The target is a Streptomyces RelE/ParE family toxin of a type II toxin-antitoxin system.

Target sequence: MTYEIIWEPEALAQAERFAKEDPAGVRQVFTAVDHLADDPRPDGAFGSADVLRIHVGVYRVMYEISDQQVRVSVIHLGRVR

Starting nanobody, numbered sequentially along its chain: QVQLQESGGGLEQPGGSLRLSCATSGVIVEHSSMGWYRQAPGKQRELVATFFRSGTPFYADFVEGRFTISRDNAKNTVYLQMNGLRPEDTAVYYCHALYFDPESDRYYRYWGQGTQVTVSS

A model of the two together, with the target as the first chain:
Amino acid sequence: MTYEIIWEPEALAQAERFAKEDPAGVRQVFTAVDHLADDPRPDGAFGSADVLRIHVGVYRVMYEISDQQVRVSVIHLGRVR
Amino acid sequence: QVQLQESGGGLEQPGGSLRLSCATSGVIVEHSSMGWYRQAPGKQRELVATFFRSGTPFYADFVEGRFTISRDNAKNTVYLQMNGLRPEDTAVYYCHALYFDPESDRYYRYWGQGTQVTVSS
């Protein structure tokens, strides 16, 4: 089952801001988010049943899952360091 | 409805050039992010280049200045100029959009069907 990937505007703006200084790291973020479409609850994801976080290098991606709508919404991108 | 149609792929020699085009139907304008991903056999799909909604271009490190993303707003078309092609650039190249929907205040992801780029070794 493939989930639809949605980006909240703030999360996408954060990705753009980080990409100016760390293009390789942000590329990895986009790759990891793309994988959530096929595996929304990967090993290493943490948080609640519906709102999860994954680490991608120095970044933390926070996203919400709707299994009913088959949708993943990326709501926040932060830098751990 | 957003539709993305790629063209311009083909077979090329190492060091050669190709220009990919992605025609969009309707309006992929303001607040959208558009660009290109690629997927080689047995590999995961990876970002090549994109415009962020600000119009700032962003390139993956492996591009190393060889590719240039551009757009023609009058034609609703995004281009990827690929120079200095290498065998490792062989992949299906997909047009990609994060289209902003003002009613939901969210970006929705759309893919084209892909165009094959093959660089002989």

Every structure and binding outcome here comes from prediction, not measurement.

## Variant 1

What does T56->H + Y107->L, in the binder's CDR2 and CDR3 loops, do to the starting design?

Prediction: The pair is disfavored by the calculation. Neither design can be placed reliably on the target, so contacts offer no explanation. The starting design remains the current lead.

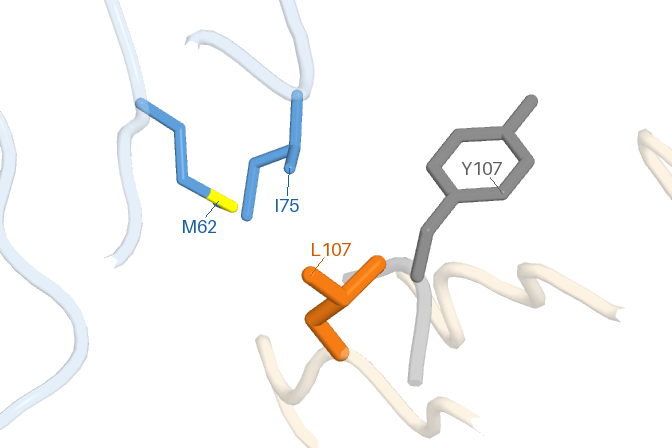
Y107->L near target M62 and I75, with the old binder laid onto the new pose (old side chain gray, new orange, target residues blue). Here and below, any dashes link polar atoms that lie close in one sampled model; the discussion ignores those that don't recur across predictions.

## Variant 2

How does the binder fare with S54->T + R106->V + Y107->F?

Prediction: The calculation disfavors it. The replacements add a methyl group in CDR2 and remove a charge and a hydroxyl from CDR3, but no dependable binding arrangement emerges.

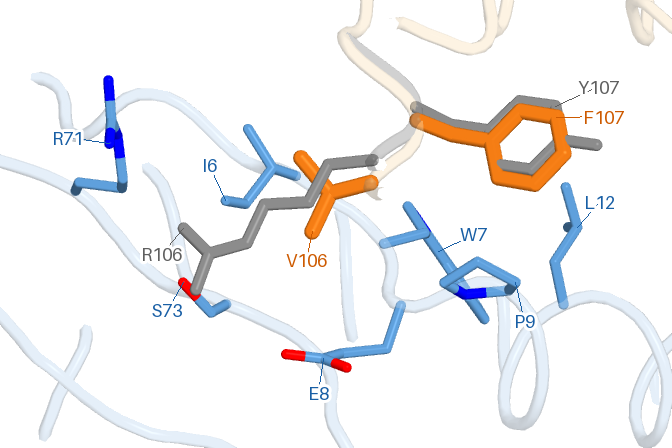
Y107->F and R106->V beside target I6, W7, E8, P9 and L12.

## Variant 3

What about S54->T + R106->V, leaving binder Y107 alone?

Prediction: This is also disfavored, so the setback does not require Y107->F. The binder's placement is still uncertain, and neither replacement can be singled out.

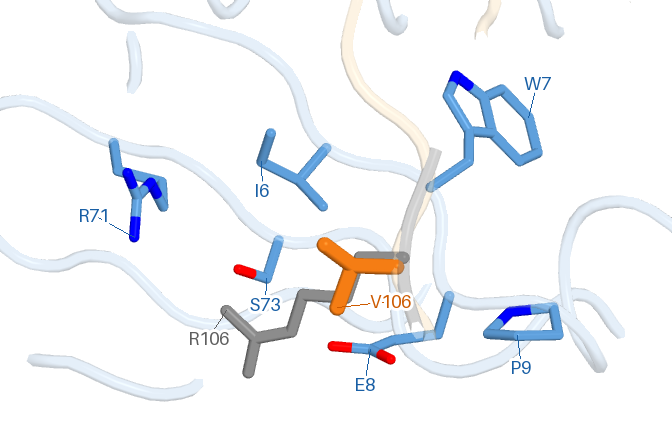
R106->V near target I6, E8, R71 and S73.

## Variant 4

What follows from T56->V in CDR2 together with R109->A in CDR3?

Prediction: The variant is favored by the calculation and becomes the current lead. A well-defined complex now appears, in which binder A109 rests against target I5 and their backbones share a hydrogen bond. Binder V56 makes no consistent contact. Removing the long, charged arginine may let CDR3 approach the target strand, though neither replacement is tested alone.

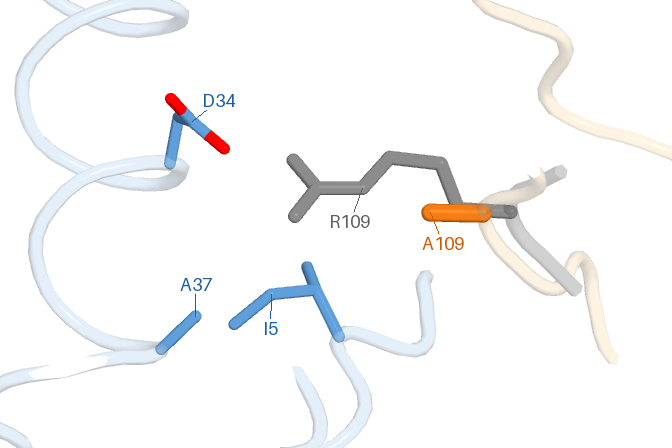
R109->A with target I5, D34 and A37.

## Variant 5

How does CDR3 respond to L98->F + Y108->F?

Prediction: The result is disfavored relative to the current lead. Before the change, binder L98 touches target W7 and L12, and binder Y108 lies against target E4 and I6. Afterward the placement is unreliable, possibly because a ring crowds the space at 98.

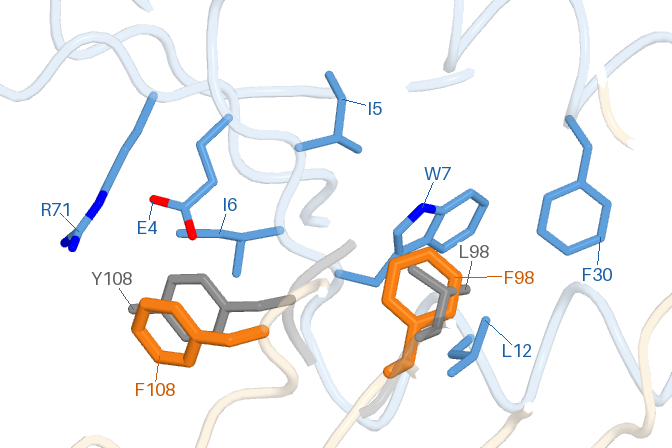
L98->F and Y108->F among target E4, I6, W7 and L12.

## Variant 6

What happens when F52->H + Y107->V + Y108->W alters the binder's aromatic residues?

Prediction: The calculation strongly disfavors this. In the current lead, binder F52 covers target E16, A19 and F30, while binder Y107 meets target W7, P9 and L12. The variant has no clear docking position. A more polar residue at 52, less bulk at 107 or more at 108 could each be responsible.

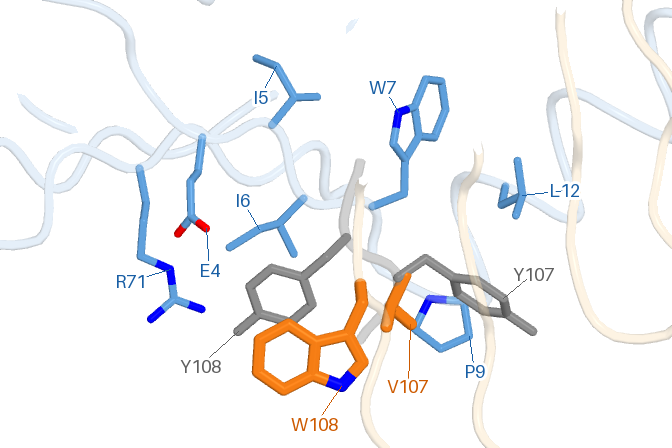
Y107->V and Y108->W near target I6, W7, P9 and L12, with the variant laid onto the earlier pose.

## Variant 7

What is the effect of flexible methionines in the binder, F58->M + Y107->M?

Prediction: They are neither favored nor disfavored, and are not kept. Binder M58 retains target P23, V26 and R27 and adds F30, while binder M107 preserves the tyrosine's contacts. Elsewhere, binder R53 loses its salt bridge to target E16, among other shifts. Aromatic rings appear dispensable at both positions.

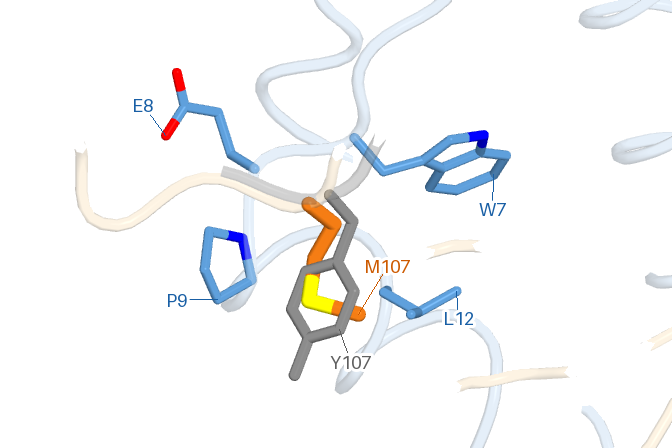
Y107->M beside target W7, E8, P9 and L12.

## Variant 8

Where does F52->I + R53->M in CDR2 leave the design?

Prediction: It is heavily disfavored, with no trustworthy placement. In the current lead, binder R53 touches target L12 and forms a salt bridge with E16, which uncharged methionine cannot do. Isoleucine, branched close to its backbone, may also fit the target helices less well than binder F52.

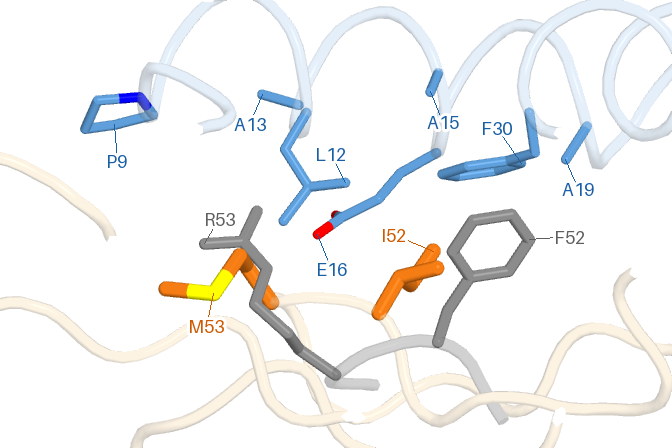
R53->M and F52->I facing target L12, E16, A19 and F30.

## Variant 9

How does a binder carrying F58->L + Y107->F compare?

Prediction: Strongly favored by the calculation, it takes over as the current lead. Binder L58 keeps target P23, V26 and R27 and reaches F30. Binder F107 still meets target W7, P9 and L12, with the backbone hydrogen bond to W7 intact. Binder L47 and S54 gain hydrogen bonds to target T31 and E16 respectively, while binder R53 loses its salt bridge.

Leucine and phenylalanine may suit these largely nonpolar patches well. However, the methionines of variant 7 touch the same residues, so contacts alone do not explain the gain.

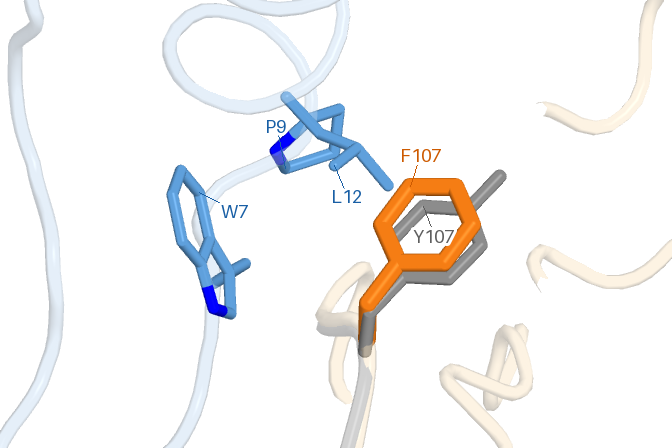
Y107->F against target W7, P9 and L12.

## Variant 10

What comes of S33->V + F52->L + Y108->F, one replacement in each CDR?

Prediction: The calculation favors the set, making it the current lead. Binder V33 reaches target L12, where serine had no lasting contact. Binder L52 keeps target E16 and F30 but releases A15 and A19, and binder F108 adds target R71 to E4 and I6. Binder R53 regains its salt bridge as the hydrogen bonds from binder L47 and S54 disappear. The new nonpolar contact at 33 plausibly helps, but the credit cannot be divided.

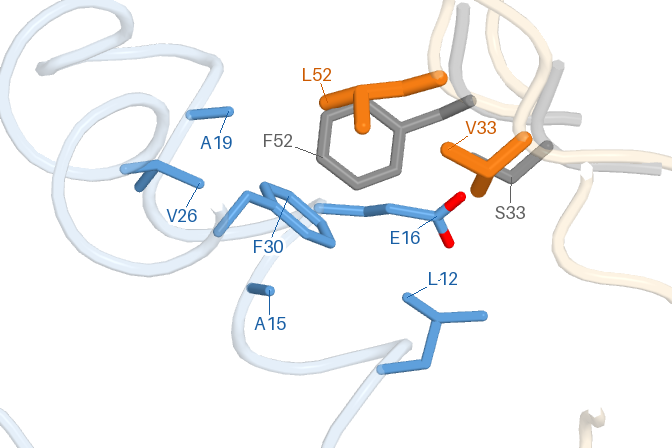
F52->L and S33->V near target L12, E16, A19 and F30.

## Variant 11

What does the binder do with L52->I + L98->R?

Prediction: It is strongly disfavored and no longer docks convincingly. The original leucines touch target E16 and F30 from position 52, and target W7 from 98. Arginine may bury a charge there, and isoleucine at 52 again accompanies a large loss.

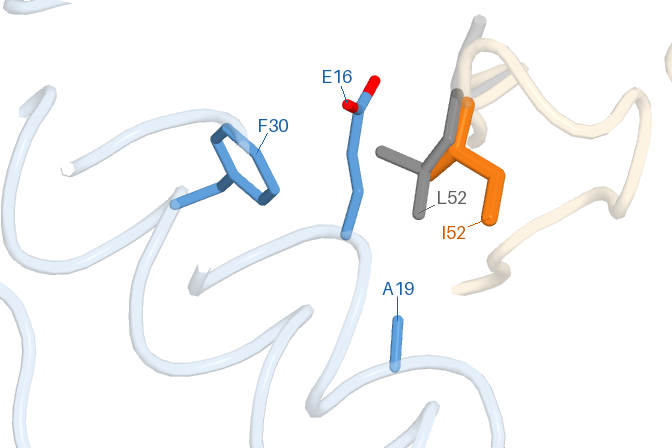
L52->I near target E16, A19 and F30, with the variant laid onto the earlier pose.

## Variant 12

Does redistributing CDR3 charge through Y99->K + S104->E + R106->V matter?

Prediction: The calculation is essentially indifferent, and the current lead stays. Binder V106 keeps target I6 but loses the arginine's salt bridge to target E8. Binder position 104, previously unengaged, now forms one with target R71, perhaps compensating. Binder position 99 has no stable contact either way.

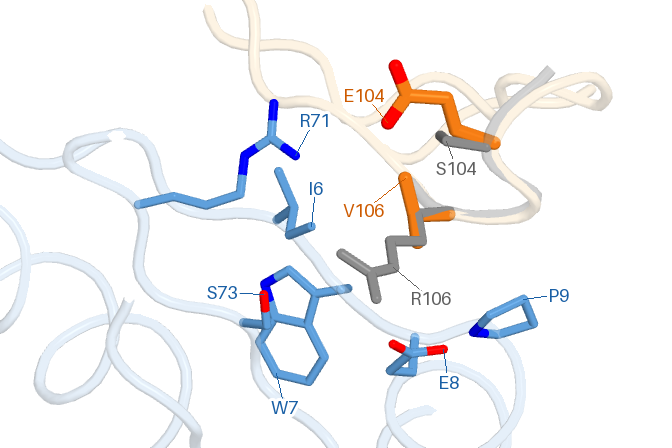
R106->V and S104->E with target I6, E8 and R71.

## Variant 13

How do the conservative binder replacements V33->L + R53->K turn out?

Prediction: They are disfavored by a wide margin. Binder L33 still touches target L12. Binder K53 keeps the backbone hydrogen bond to target E16 but loses the salt bridge, perhaps for lack of arginine's reach. Variant 9 does well without that bridge, though, so extra bulk at 33 may also matter.

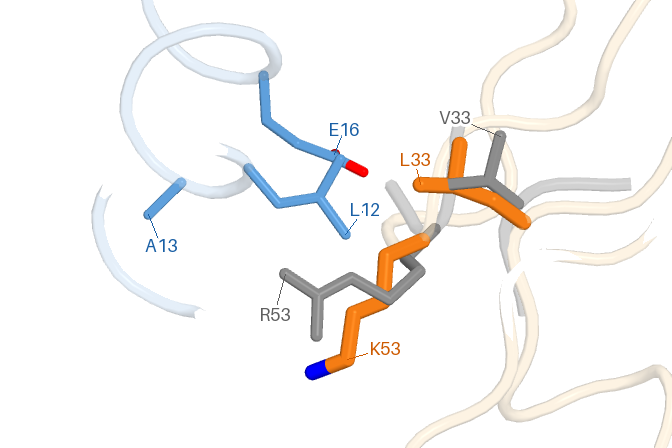
R53->K and V33->L beside target L12, A13 and E16.

## Variant 14

What if the binder takes smaller side chains, L58->S + L98->A?

Prediction: The calculation sharply disfavors them, and the complex becomes ill-defined. Serine and alanine probably cannot cover what the leucines do: target P23, V26, R27 and F30 from 58, and target W7 from 98.

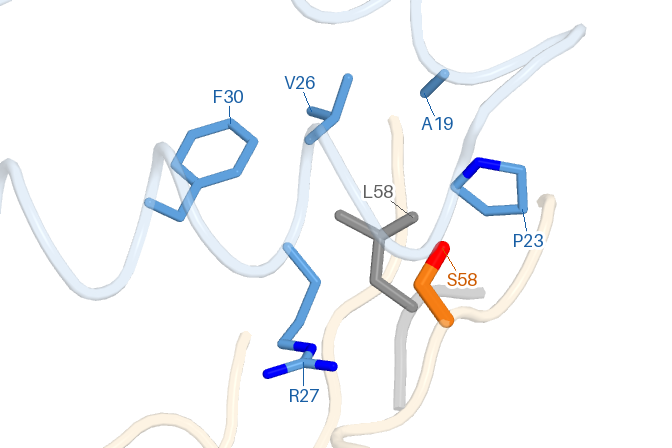
L58->S near target P23, V26, R27 and F30, with the variant laid onto the earlier pose.

## Variant 15

How are the polar CDR3 replacements L98->T + A109->N received?

Prediction: They are disfavored. Binder T98 only grazes target W7 and L12, whereas leucine sits against W7. Binder N109 merely brushes target I5 and W7, without alanine's backbone hydrogen bond to I5. CDR3 seems to sit less closely along the target strand.

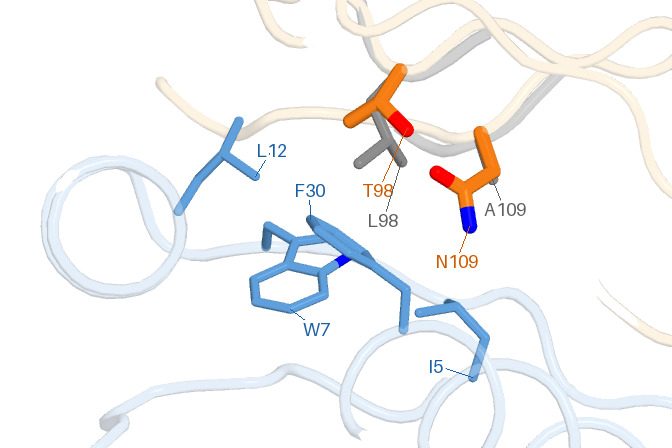
L98->T and A109->N with target I5, W7, L12 and F30.

## Variant 16

What results from exchanging binder arginines through R53->T + R106->S?

Prediction: This variant is strongly disfavored by the calculation. Binder T53 hydrogen-bonds to target E16 but cannot form the salt bridge. Binder S106 loses the bridge to target E8 and hardly reaches I6. Giving up both charge pairs with no new one is a likely cause.

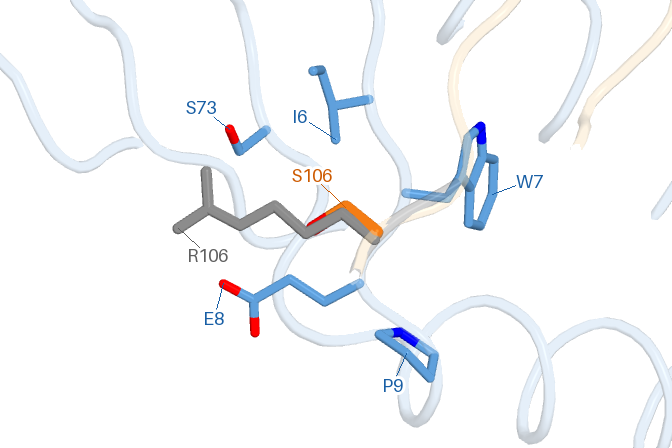
R106->S near target I6, W7, E8 and P9.

## What this target wants

Variant 10 is the best design overall, strongly favored over the start by the calculation. It carries S33->V + F52->L + T56->V + F58->L + Y107->F + Y108->F + R109->A.

Final sequence: QVQLQESGGGLEQPGGSLRLSCATSGVIVEHSVMGWYRQAPGKQRELVATFLRSGVPLYADFVEGRFTISRDNAKNTVYLQMNGLRPEDTAVYYCHALYFDPESDRFFAYWGQGTQVTVSS

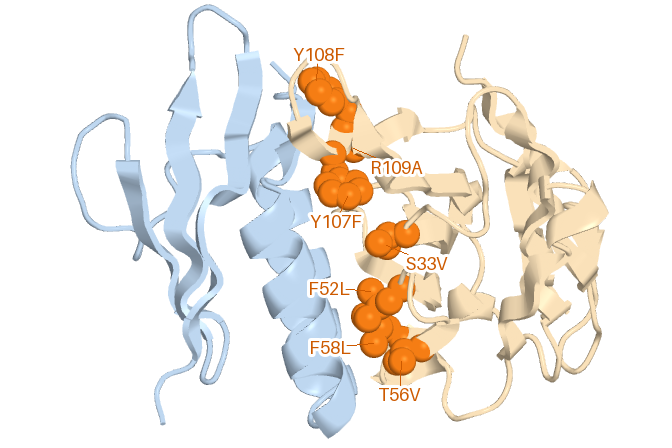
The final complex, with the target pale blue, the binder pale orange and side chains that differ from the start as orange spheres.

The predictions favor a CDR3 that lies along the target strand, with binder F107 and A109 making backbone hydrogen bonds to target W7 and I5. They favor a large nonpolar side chain at 107, a small one at 109, and an aromatic ring at 108 against target E4, I6 and R71.

They also favor moderately sized aliphatic side chains: binder V33 on target L12, binder L52 and L58 around target F30, and binder L98 on target W7. Complementary charges complete the modelled interface. Binder R53 and R106 pair with target E16 and E8, and the unchanged framework residues R45 and D61 pair with target D34 and R27.

The predictions disfavor variants with small, polar, charged or aromatic residues at binder position 98, serine at 58, isoleucine or histidine at 52, asparagine at 109, or methionine, lysine or threonine at 53. Each of these is tested alongside other replacements, so the preferences at individual positions remain inferences.